Fitting a minibinder to a YlxR domain-containing protein

The starting design is a 93-residue minibinder that lays its β-sheet against a YlxR domain-containing protein from Actinomycetes. All structures and outcomes here are computed predictions, plausible but not verified by experiment.

Target sequence: MTSGPIPKRPLRGMRSAPPMLPQGKLENGGQAAPLRTCVGCRVRTVKSELLRLVVVGSEIVPDQRGRLQGRGAYLHRALSCLELAERRRAFPRSFRVAGVLDLACLRAHLVGLDAE

Starting binder: PEYTVLTEEERRELIRLMRKFYRDVREAYEEFREGKLPDLSVTARHEGESIFIFMFRKNVIIVLKVGGRTITLRISRELFERIYEEVRRLAEQ

Backbone model:
């Protein structure tokens, strides 16, 4: 994308439309790095920068070690992204569940990180 | 953020659930203590009861799910370690 913000192609629907990140995986030292989208802010980035989330019962649980089975959703390790996901009702859609999901565990985790 | 002052009920429920899920708690804690993981993370659930433990630099966040209730505790690492040692003794007798 050009770095000249004044001459615009703004009607393409973005502040920019730089080429999006490469589709699929990025190469990193000869290994591909998978990409995922934060369900809060909708930014696509390398998977390792995001916290994986799964549903256990009716609860959304952080899966920092990647060992929990189930459909995964991904979120930046930031309370602001949790708030965005809540406002956008992203969790029921991402996990394809109809009921109310309990966020107490995830919120406690993010609060603990923020306090460090 | 201040630490939770544990009531007798909260301490009893915490110990009970740490014993119920002792294998998961022990495995994660030993890996953390040995320096293999930068953070402790425990997730265990059985028959409608759950325990989640997240250890950070100076504090431990614990979430207990019992009988439809959610109990969230924030305690020091020192207190967690004392409780863990009590649990270990009880579980390994």
């Amino acid at each position: 994308m050009t770095s000249g913000p004044i001459p615009k192609r703004p009607l393409r629907g973005m502040r920019s439309a730089p080429p999006m990140l490469p589709q699929g995986k990025l190469e990193n030292g000869g290994q591909a790095a998978p990409l995922r989208t934060c369900v809060g802010c909708r930014v696509r980035t390398v998977k390792s920068e995001l916290l994986r989330l799964v549903v256990v019962g009716s609860e959304i649980v952080p899966d920092q070690r990647g060992r929990l089975q189930g459909r995964g959703a991904y979120l930046h390790r930031a309370l602001s992204c949790l708030e965005l996901a809540e406002r956008r009702r992203a969790f029921p859609r991402s996990f394809r569940v109809a009921g109310v999901l309990d966020l107490a565990c995830l919120r406690a985790h993010l609060v603990g990180l923020d306090a460090e | 953020p201040e630490y939770t002052v544990l009531t007798e009920e909260e301490r009893r429920e915490l110990i009970r659930l740490m014993r119920k899920f002792y294998r998961d708690v022990r495995e994660a804690y030993e890996e953390f203590r040995e320096g293999k993981l930068p953070d402790l993370s425990v997730t265990a659930r059985h028959e409608g009861e759950s325990i989640f433990i997240f250890m950070f630099r100076k504090n431990v966040i614990i979430v207990l799910k019992v009988g439809g209730r959610t109990i969230t505790l924030r305690i020091s690492r020192e207190l967690f370690e004392r409780i863990y040692e009590e649990v270990r003794r009880l579980a390994e007798q």

On the target's strands, binder Thr43 rests against Val61 and binder Arg45 against Val56. Binder Phe52 spans target Glu59, Val61 and Cys105, and binder Phe54 covers target Pro62, Cys105 and His109. The binder's Ile61, Phe56 and Pro1 lie along the target's C-terminal helix, while its Asn59 and Arg57 hydrogen-bond to target Glu116. Salt bridges link binder Glu31 to target Arg65, and binder Lys65 to target Glu59 and Asp102. Each candidate changes the parent sequence, meaning the best binder so far.

With Asp39→Thr + Asn59→Lys, predicted binding drops. Binder Asp39 only grazes target Gln64, but binder Asn59 hydrogen-bonds to target Glu116. A lysine might seem a natural partner for that glutamate, yet the candidate has no reliable placement on the target, so its contacts cannot explain the loss.

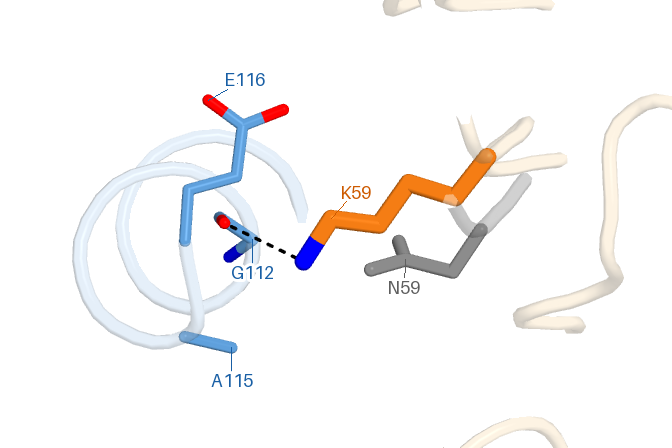
Asn59→Lys near target Gly112, Ala115 and Glu116, with the old side chain gray, the new one orange and target residues blue. In every panel, a dashed line is a polar contact in that particular model; the description keeps to bonds found in a majority of the models.

Phe54→Glu + Ile61→Phe looks, in the model, to hurt binding badly. Binder Phe54 covers target Pro62, Cys105 and His109, and binder Ile61 sits on target Ala108 and Gly112; the candidate finds no convincing pose. Burying a carboxylate against this largely nonpolar surface is probably costly, though the two changes cannot be separated.

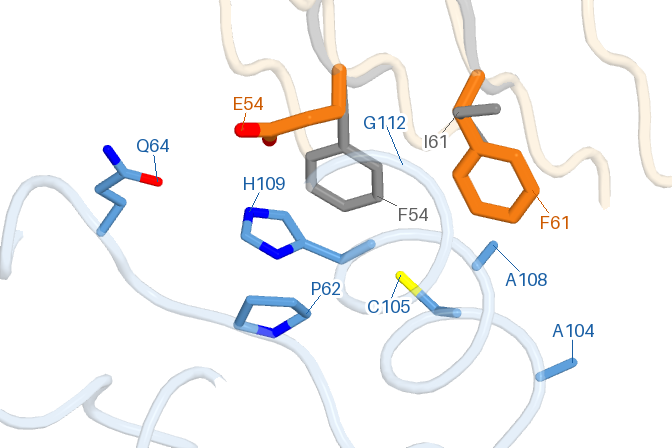
Phe54→Glu + Ile61→Phe laid onto the parent's pose, with target Pro62, Cys105, Ala108, His109 and Gly112.

Next is Phe52→Met, and the result is predicted to be a far looser binder than the parent sequence. The ring lies across target Glu59, Val61 and Cys105, and with methionine the docking becomes uncertain. Since methionine is also hydrophobic, the site seems to want something broad and rigid as well.

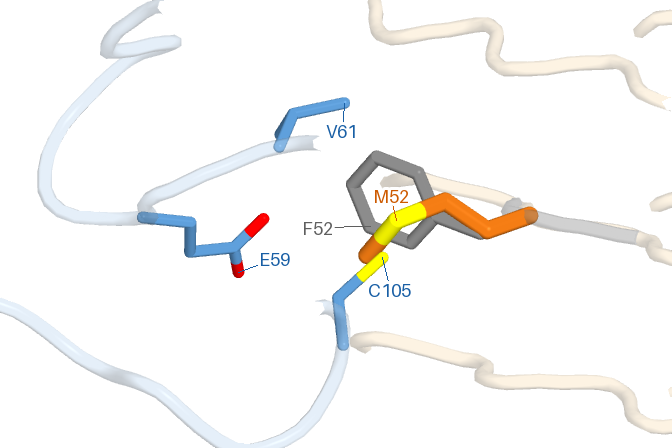
Phe52→Met superposed on the parent's pose, beside target Glu59, Val61 and Cys105.

Given Lys65→Arg, computed binding falls steeply. The lysine pairs with both Glu59 and Asp102 of the target, whereas the arginine candidate cannot be placed with confidence. The charge is unchanged, so the larger, flat guanidinium group may simply fit poorly between those carboxylates.

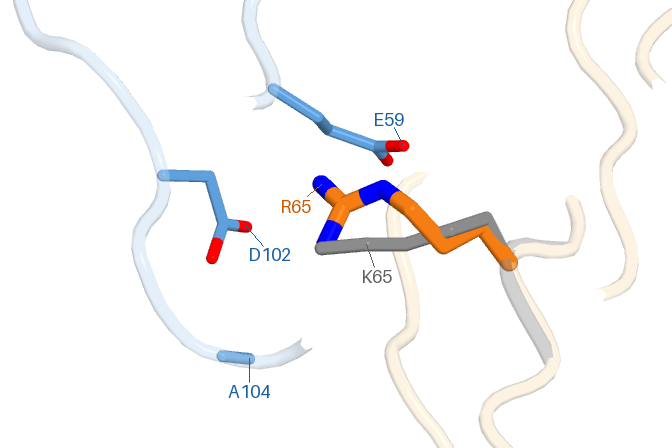
Lys65→Arg laid onto the parent's pose, with target Glu59, Asp102 and Ala104.

The prediction for Phe54→Asn + Ile61→Glu + Thr72→Asp + Leu79→Glu points to severe harm to binding. The first two changes put polar groups where hydrophobic ones meet the target helix. Binder Thr72 only brushes target Ala108, and binder Leu79, on the second helix, has no lasting target contact. No trustworthy pose emerges, and either a more polar interface or a disturbed binder fold could be responsible.

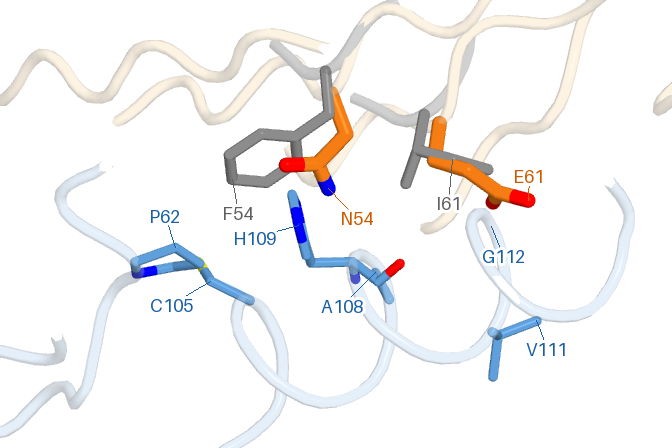
Phe54→Asn + Ile61→Glu with target Pro62, Cys105, Ala108, His109 and Gly112.

The next change is Arg74→Met, which gives a far tighter predicted binder than the parent sequence. On the binder's fourth strand, arginine hardly reaches target Ala115, while methionine packs against it. An uncharged, flexible side chain plausibly suits that methyl group better, although it is a small contact for so large a gain. Met74 is carried forward.

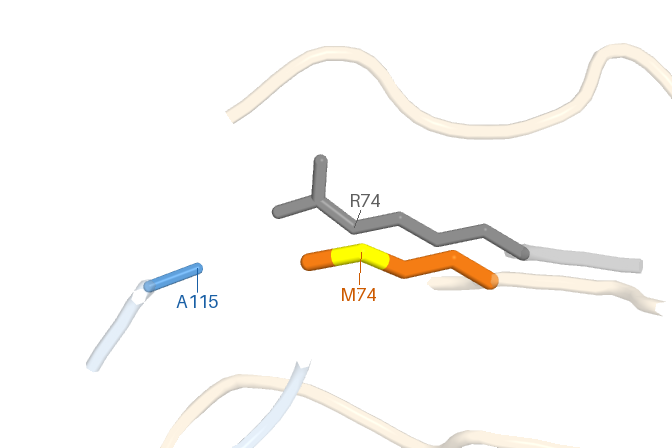
Arg74→Met beside target Ala115.

Modelled binding with Asp39→Ser drops sharply. In the present parent, this loop aspartate hydrogen-bonds to target Gln64, and with serine the binder has no well-defined position. The shorter, neutral side chain may be unable to keep that bond as this particular parent sits.

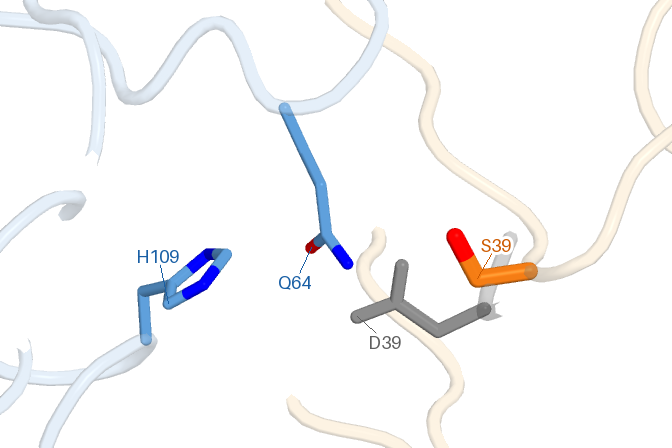
Asp39→Ser with target Gln64 and His109.

Tyr3→Phe + Thr43→Phe appears to help predicted binding greatly. Binder position 3 makes no stable target contact either way. On the first strand, Thr43 lies against target Leu68 in this parent, whereas Phe43 covers target Val56 and Val61. The neighbours shift too: binder Ser50 gains a hydrogen bond to target Glu59, and binder Phe52 adds target Pro62 and His109. Meanwhile binder Phe54 leaves target Pro62 and Cys105, and binder Arg57 loses its backbone bond to target Glu116. A ring on the valines is an appealing explanation, but it is not tested alone. Both changes are kept.

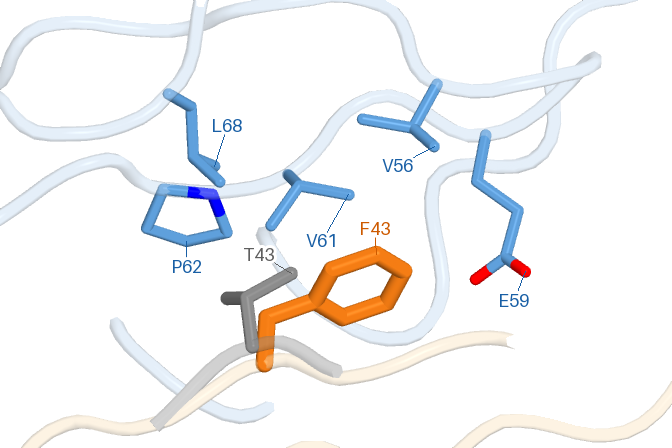
Thr43→Phe among target Val56, Glu59, Val61, Pro62 and Leu68.

For Glu31→Tyr + Arg45→Asn, the model gives a looser binder than the parent sequence. Glu31, on the binder's first helix, forms a salt bridge with target Arg65, and tyrosine offers no steady contact in its place. Binder position 45 only skims target Val56 before and after, so the lost charge pair is the likelier cause.

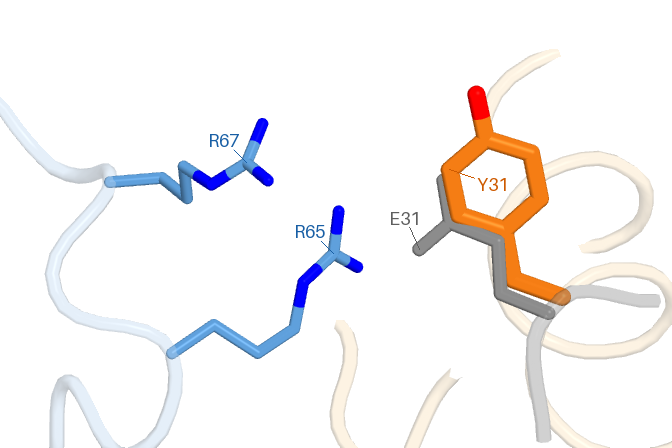
Glu31→Tyr with target Arg65 and Arg67.

With Asp39→Ser + Phe54→Ala + Lys58→Arg + Ile61→Tyr, predicted binding rises. Binder Ile61 meets target Ala108 and Gly112, while the tyrosine lies over Val111 and Gly112. Binder Ala54 gives up the ring's packing on target His109 and Leu113, keeping only a light touch on the histidine, and binder Arg58 just reaches target Glu116. Binder Ser39 and Ser41 now make backbone hydrogen bonds to target Gln64, and binder Leu40 replaces Leu37 against target Arg65.

The same Ser39 is costly alone in an earlier parent, so context seems to matter; here the outgoing aspartate only grazes target Gln64. Less bulk at binder position 54 and more at 61 may let the sheet resettle, but no single change can take the credit. All four enter the parent sequence.

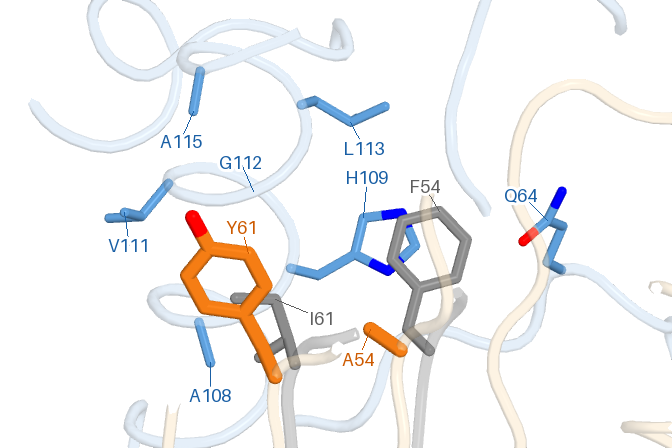
Ile61→Tyr + Phe54→Ala with target Ala108, His109, Val111, Gly112 and Leu113.

Pro1→Asn + Phe43→Tyr + Ser50→Phe + Tyr61→Phe seems to hurt computed binding. The rings at binder positions 43 and 61 keep most of their packing, and Asn1 loses a faint touch on target Ala115. Binder Phe50 rests on target Glu59 and Cys105 but cannot make serine's hydrogen bond, and binder Lys65 switches its salt bridge from target Asp102 to Glu59. Disturbing this polar cluster may outweigh the added packing.

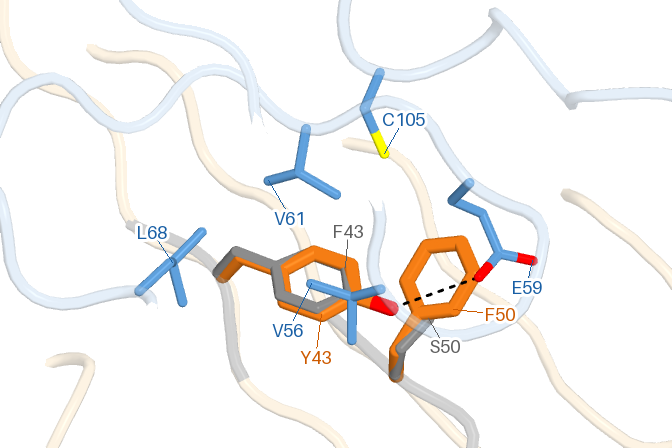
Phe43→Tyr + Ser50→Phe with target Val56, Glu59, Val61 and Cys105.

Pro1→Gln + Thr7→Ser yields a candidate expected to bind about as tightly as the parent sequence. Glutamine brushes target Val111 and Ala115 where proline brushes only the alanine, and binder position 7 holds no contact in either form. Both loop positions look peripheral, and the parent stays.

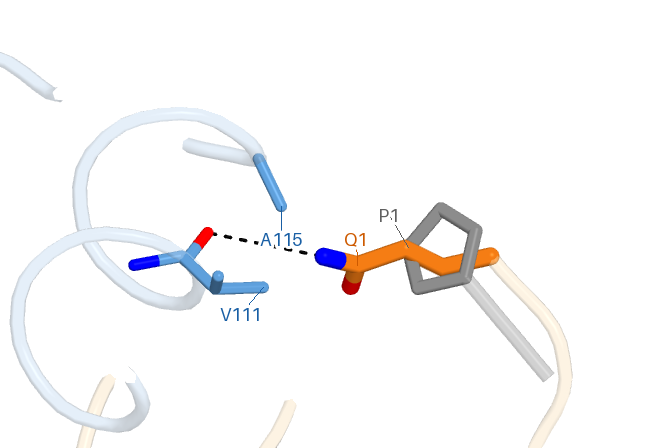
Pro1→Gln near target Val111 and Ala115.

Given Thr7→Ser + Arg23→Glu, modelled binding stays about level. Neither position engages the target before or after, which probably explains why a charge reversal on the binder's first helix is tolerated. A salt bridge appears between binder Arg57 and target Glu116 without evident benefit, and neither change is kept.

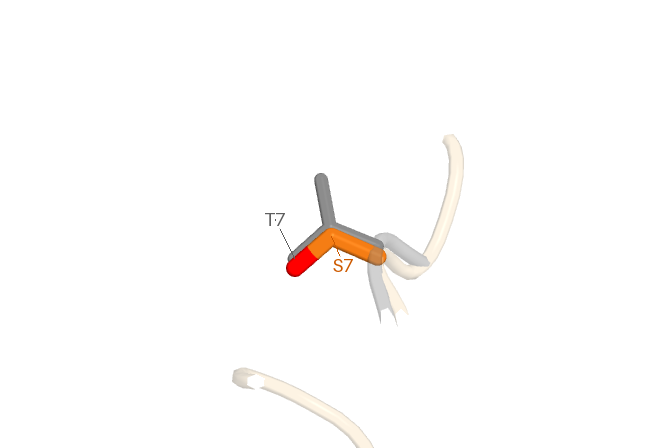
Thr7→Ser, with no target residue near enough to draw.

In the prediction, Glu27→Arg + Phe52→Met + Ala54→Val + Tyr61→Leu damages binding heavily. Reversing binder Glu27 removes its salt bridge to target Arg67. Binder Met52 keeps target Pro62 and Cys105 but loses Val61 and His109. Binder Val54 packs against target His109, and Leu61 takes target Ala108 and His109 in place of Val111 and Gly112. The binder also loses its backbone bonds to target Gln64 and its Leu40 contact with target Arg65. The cause may be shared, though Met52 is already unfavorable alone in the starting design.

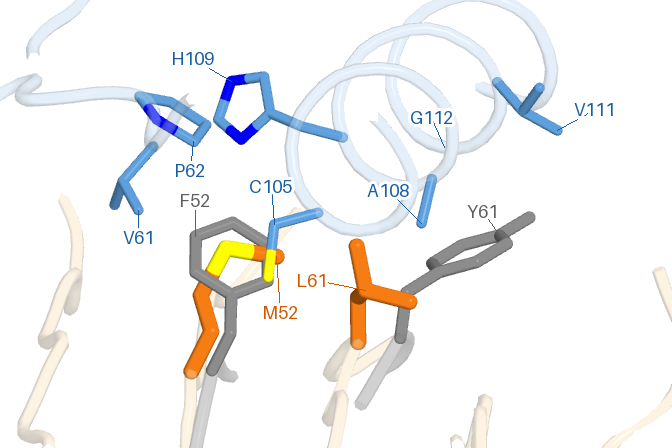
Phe52→Met + Tyr61→Leu with target Val61, Pro62, Cys105, Ala108, His109, Val111 and Gly112.

The candidate carrying Glu31→Lys + Phe56→Val + Arg58→His + Tyr61→Arg is predicted to bind far more loosely than the parent sequence. It has no dependable pose, so only the old contacts offer clues. Lysine replaces the acidic partner of target Arg65, valine replaces a ring resting on target Gly112, Leu113 and Glu116, and arginine brings charge to the position facing target Val111. Any of these could matter, probably more than the glancing contact of binder Arg58.

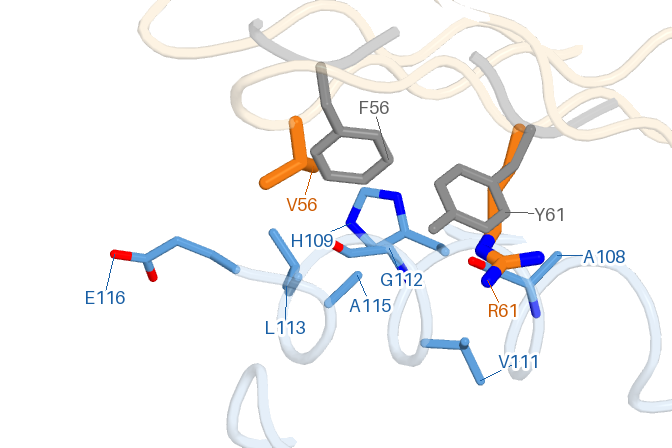
Tyr61→Arg + Phe56→Val with target Val111, Gly112, Leu113 and Glu116.

With Pro1→Gln alone, computed binding is essentially unchanged. Either residue just skims target Ala115, so the binder's N-terminus seems to contribute little. The parent keeps proline.

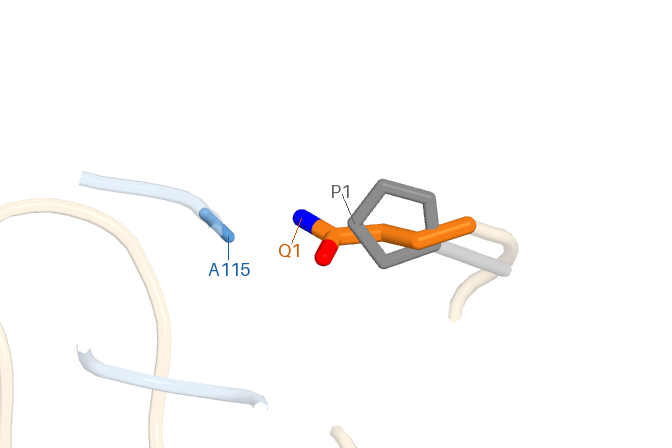
Pro1→Gln beside target Ala115.

Phe43→Tyr + Arg45→Gly + Ala54→Gly + Arg58→Lys looks very harmful to predicted binding. Binder Tyr43 gains a hydrogen bond to target Glu59, while the other changed positions lose their light contacts. Binder Phe52 leaves target Val61, and contacts around target Gln64 and Arg65 rearrange, costing binder Ser41 its backbone bond. Glycine is a poor strand former, so placing it in two strands may loosen the sheet, though that effect is not isolated.

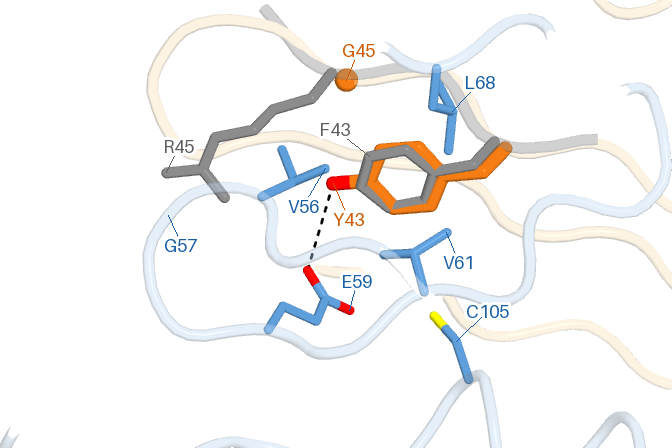
Phe43→Tyr + Arg45→Gly with target Val56, Gly57, Glu59, Val61 and Cys105.

With Phe52→Leu, the model returns a much weaker binder than the parent sequence. The ring now spans target Val61, Pro62, Cys105 and His109, and the leucine candidate cannot be docked convincingly. As with methionine, an aliphatic side chain apparently cannot replace the flat aromatic face.

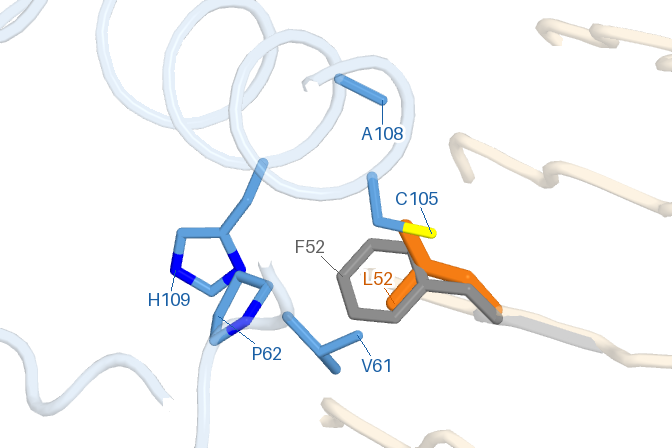
Phe52→Leu laid onto the parent's pose, with target Val61, Pro62, Cys105 and His109.

The best design overall carries Tyr3→Phe + Asp39→Ser + Thr43→Phe + Phe54→Ala + Lys58→Arg + Ile61→Tyr + Arg74→Met. It is predicted to bind far better than the start, with a confidently modelled interface.

Final binder: PEFTVLTEEERRELIRLMRKFYRDVREAYEEFREGKLPSLSVFARHEGESIFIAMFRRNVYIVLKVGGRTITLMISRELFERIYEEVRRLAEQ

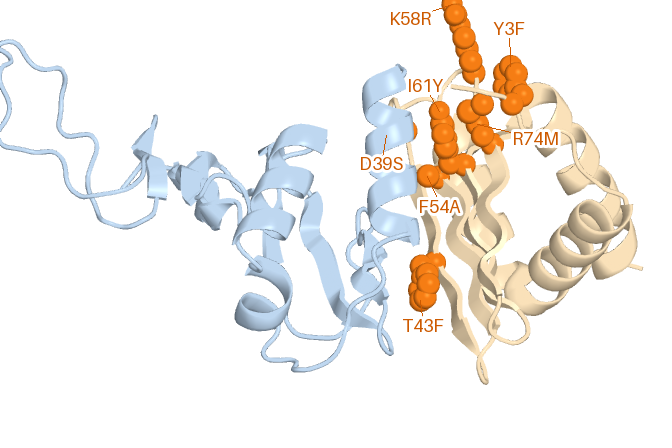
The final complex, with the target pale blue, the binder pale orange and side chains that differ from the start as orange spheres.

Against this target, the predictions favor a sheet with well-placed aromatic rings. The clearest case is binder Phe52, which bridges target Val61 and Pro62 to the helix at Cys105 and His109. Binder Phe43 covers the target's strand valines, and binder Phe56 and Tyr61 lie around target Gly112, although the evidence for these comes from combined changes. Binder position 54 can be as small as alanine in that setting, Val63 packs against target Ala104 and Cys105, and methionine is strongly preferred to arginine at binder position 74.

Around this core, the predictions favor matched polar partners: binder Glu27 and Glu31 for target Arg67 and Arg65, binder Ser50 for target Glu59, binder Lys65 for target Asp102, and backbone bonds from binder Ser39 and Ser41 to target Gln64. They argue directly against methionine or leucine at binder position 52 and arginine at 65. Less directly, they argue against new charges facing the nonpolar side of the target helix, removal of the binder's paired glutamates, and glycine at its strand positions 45 and 54.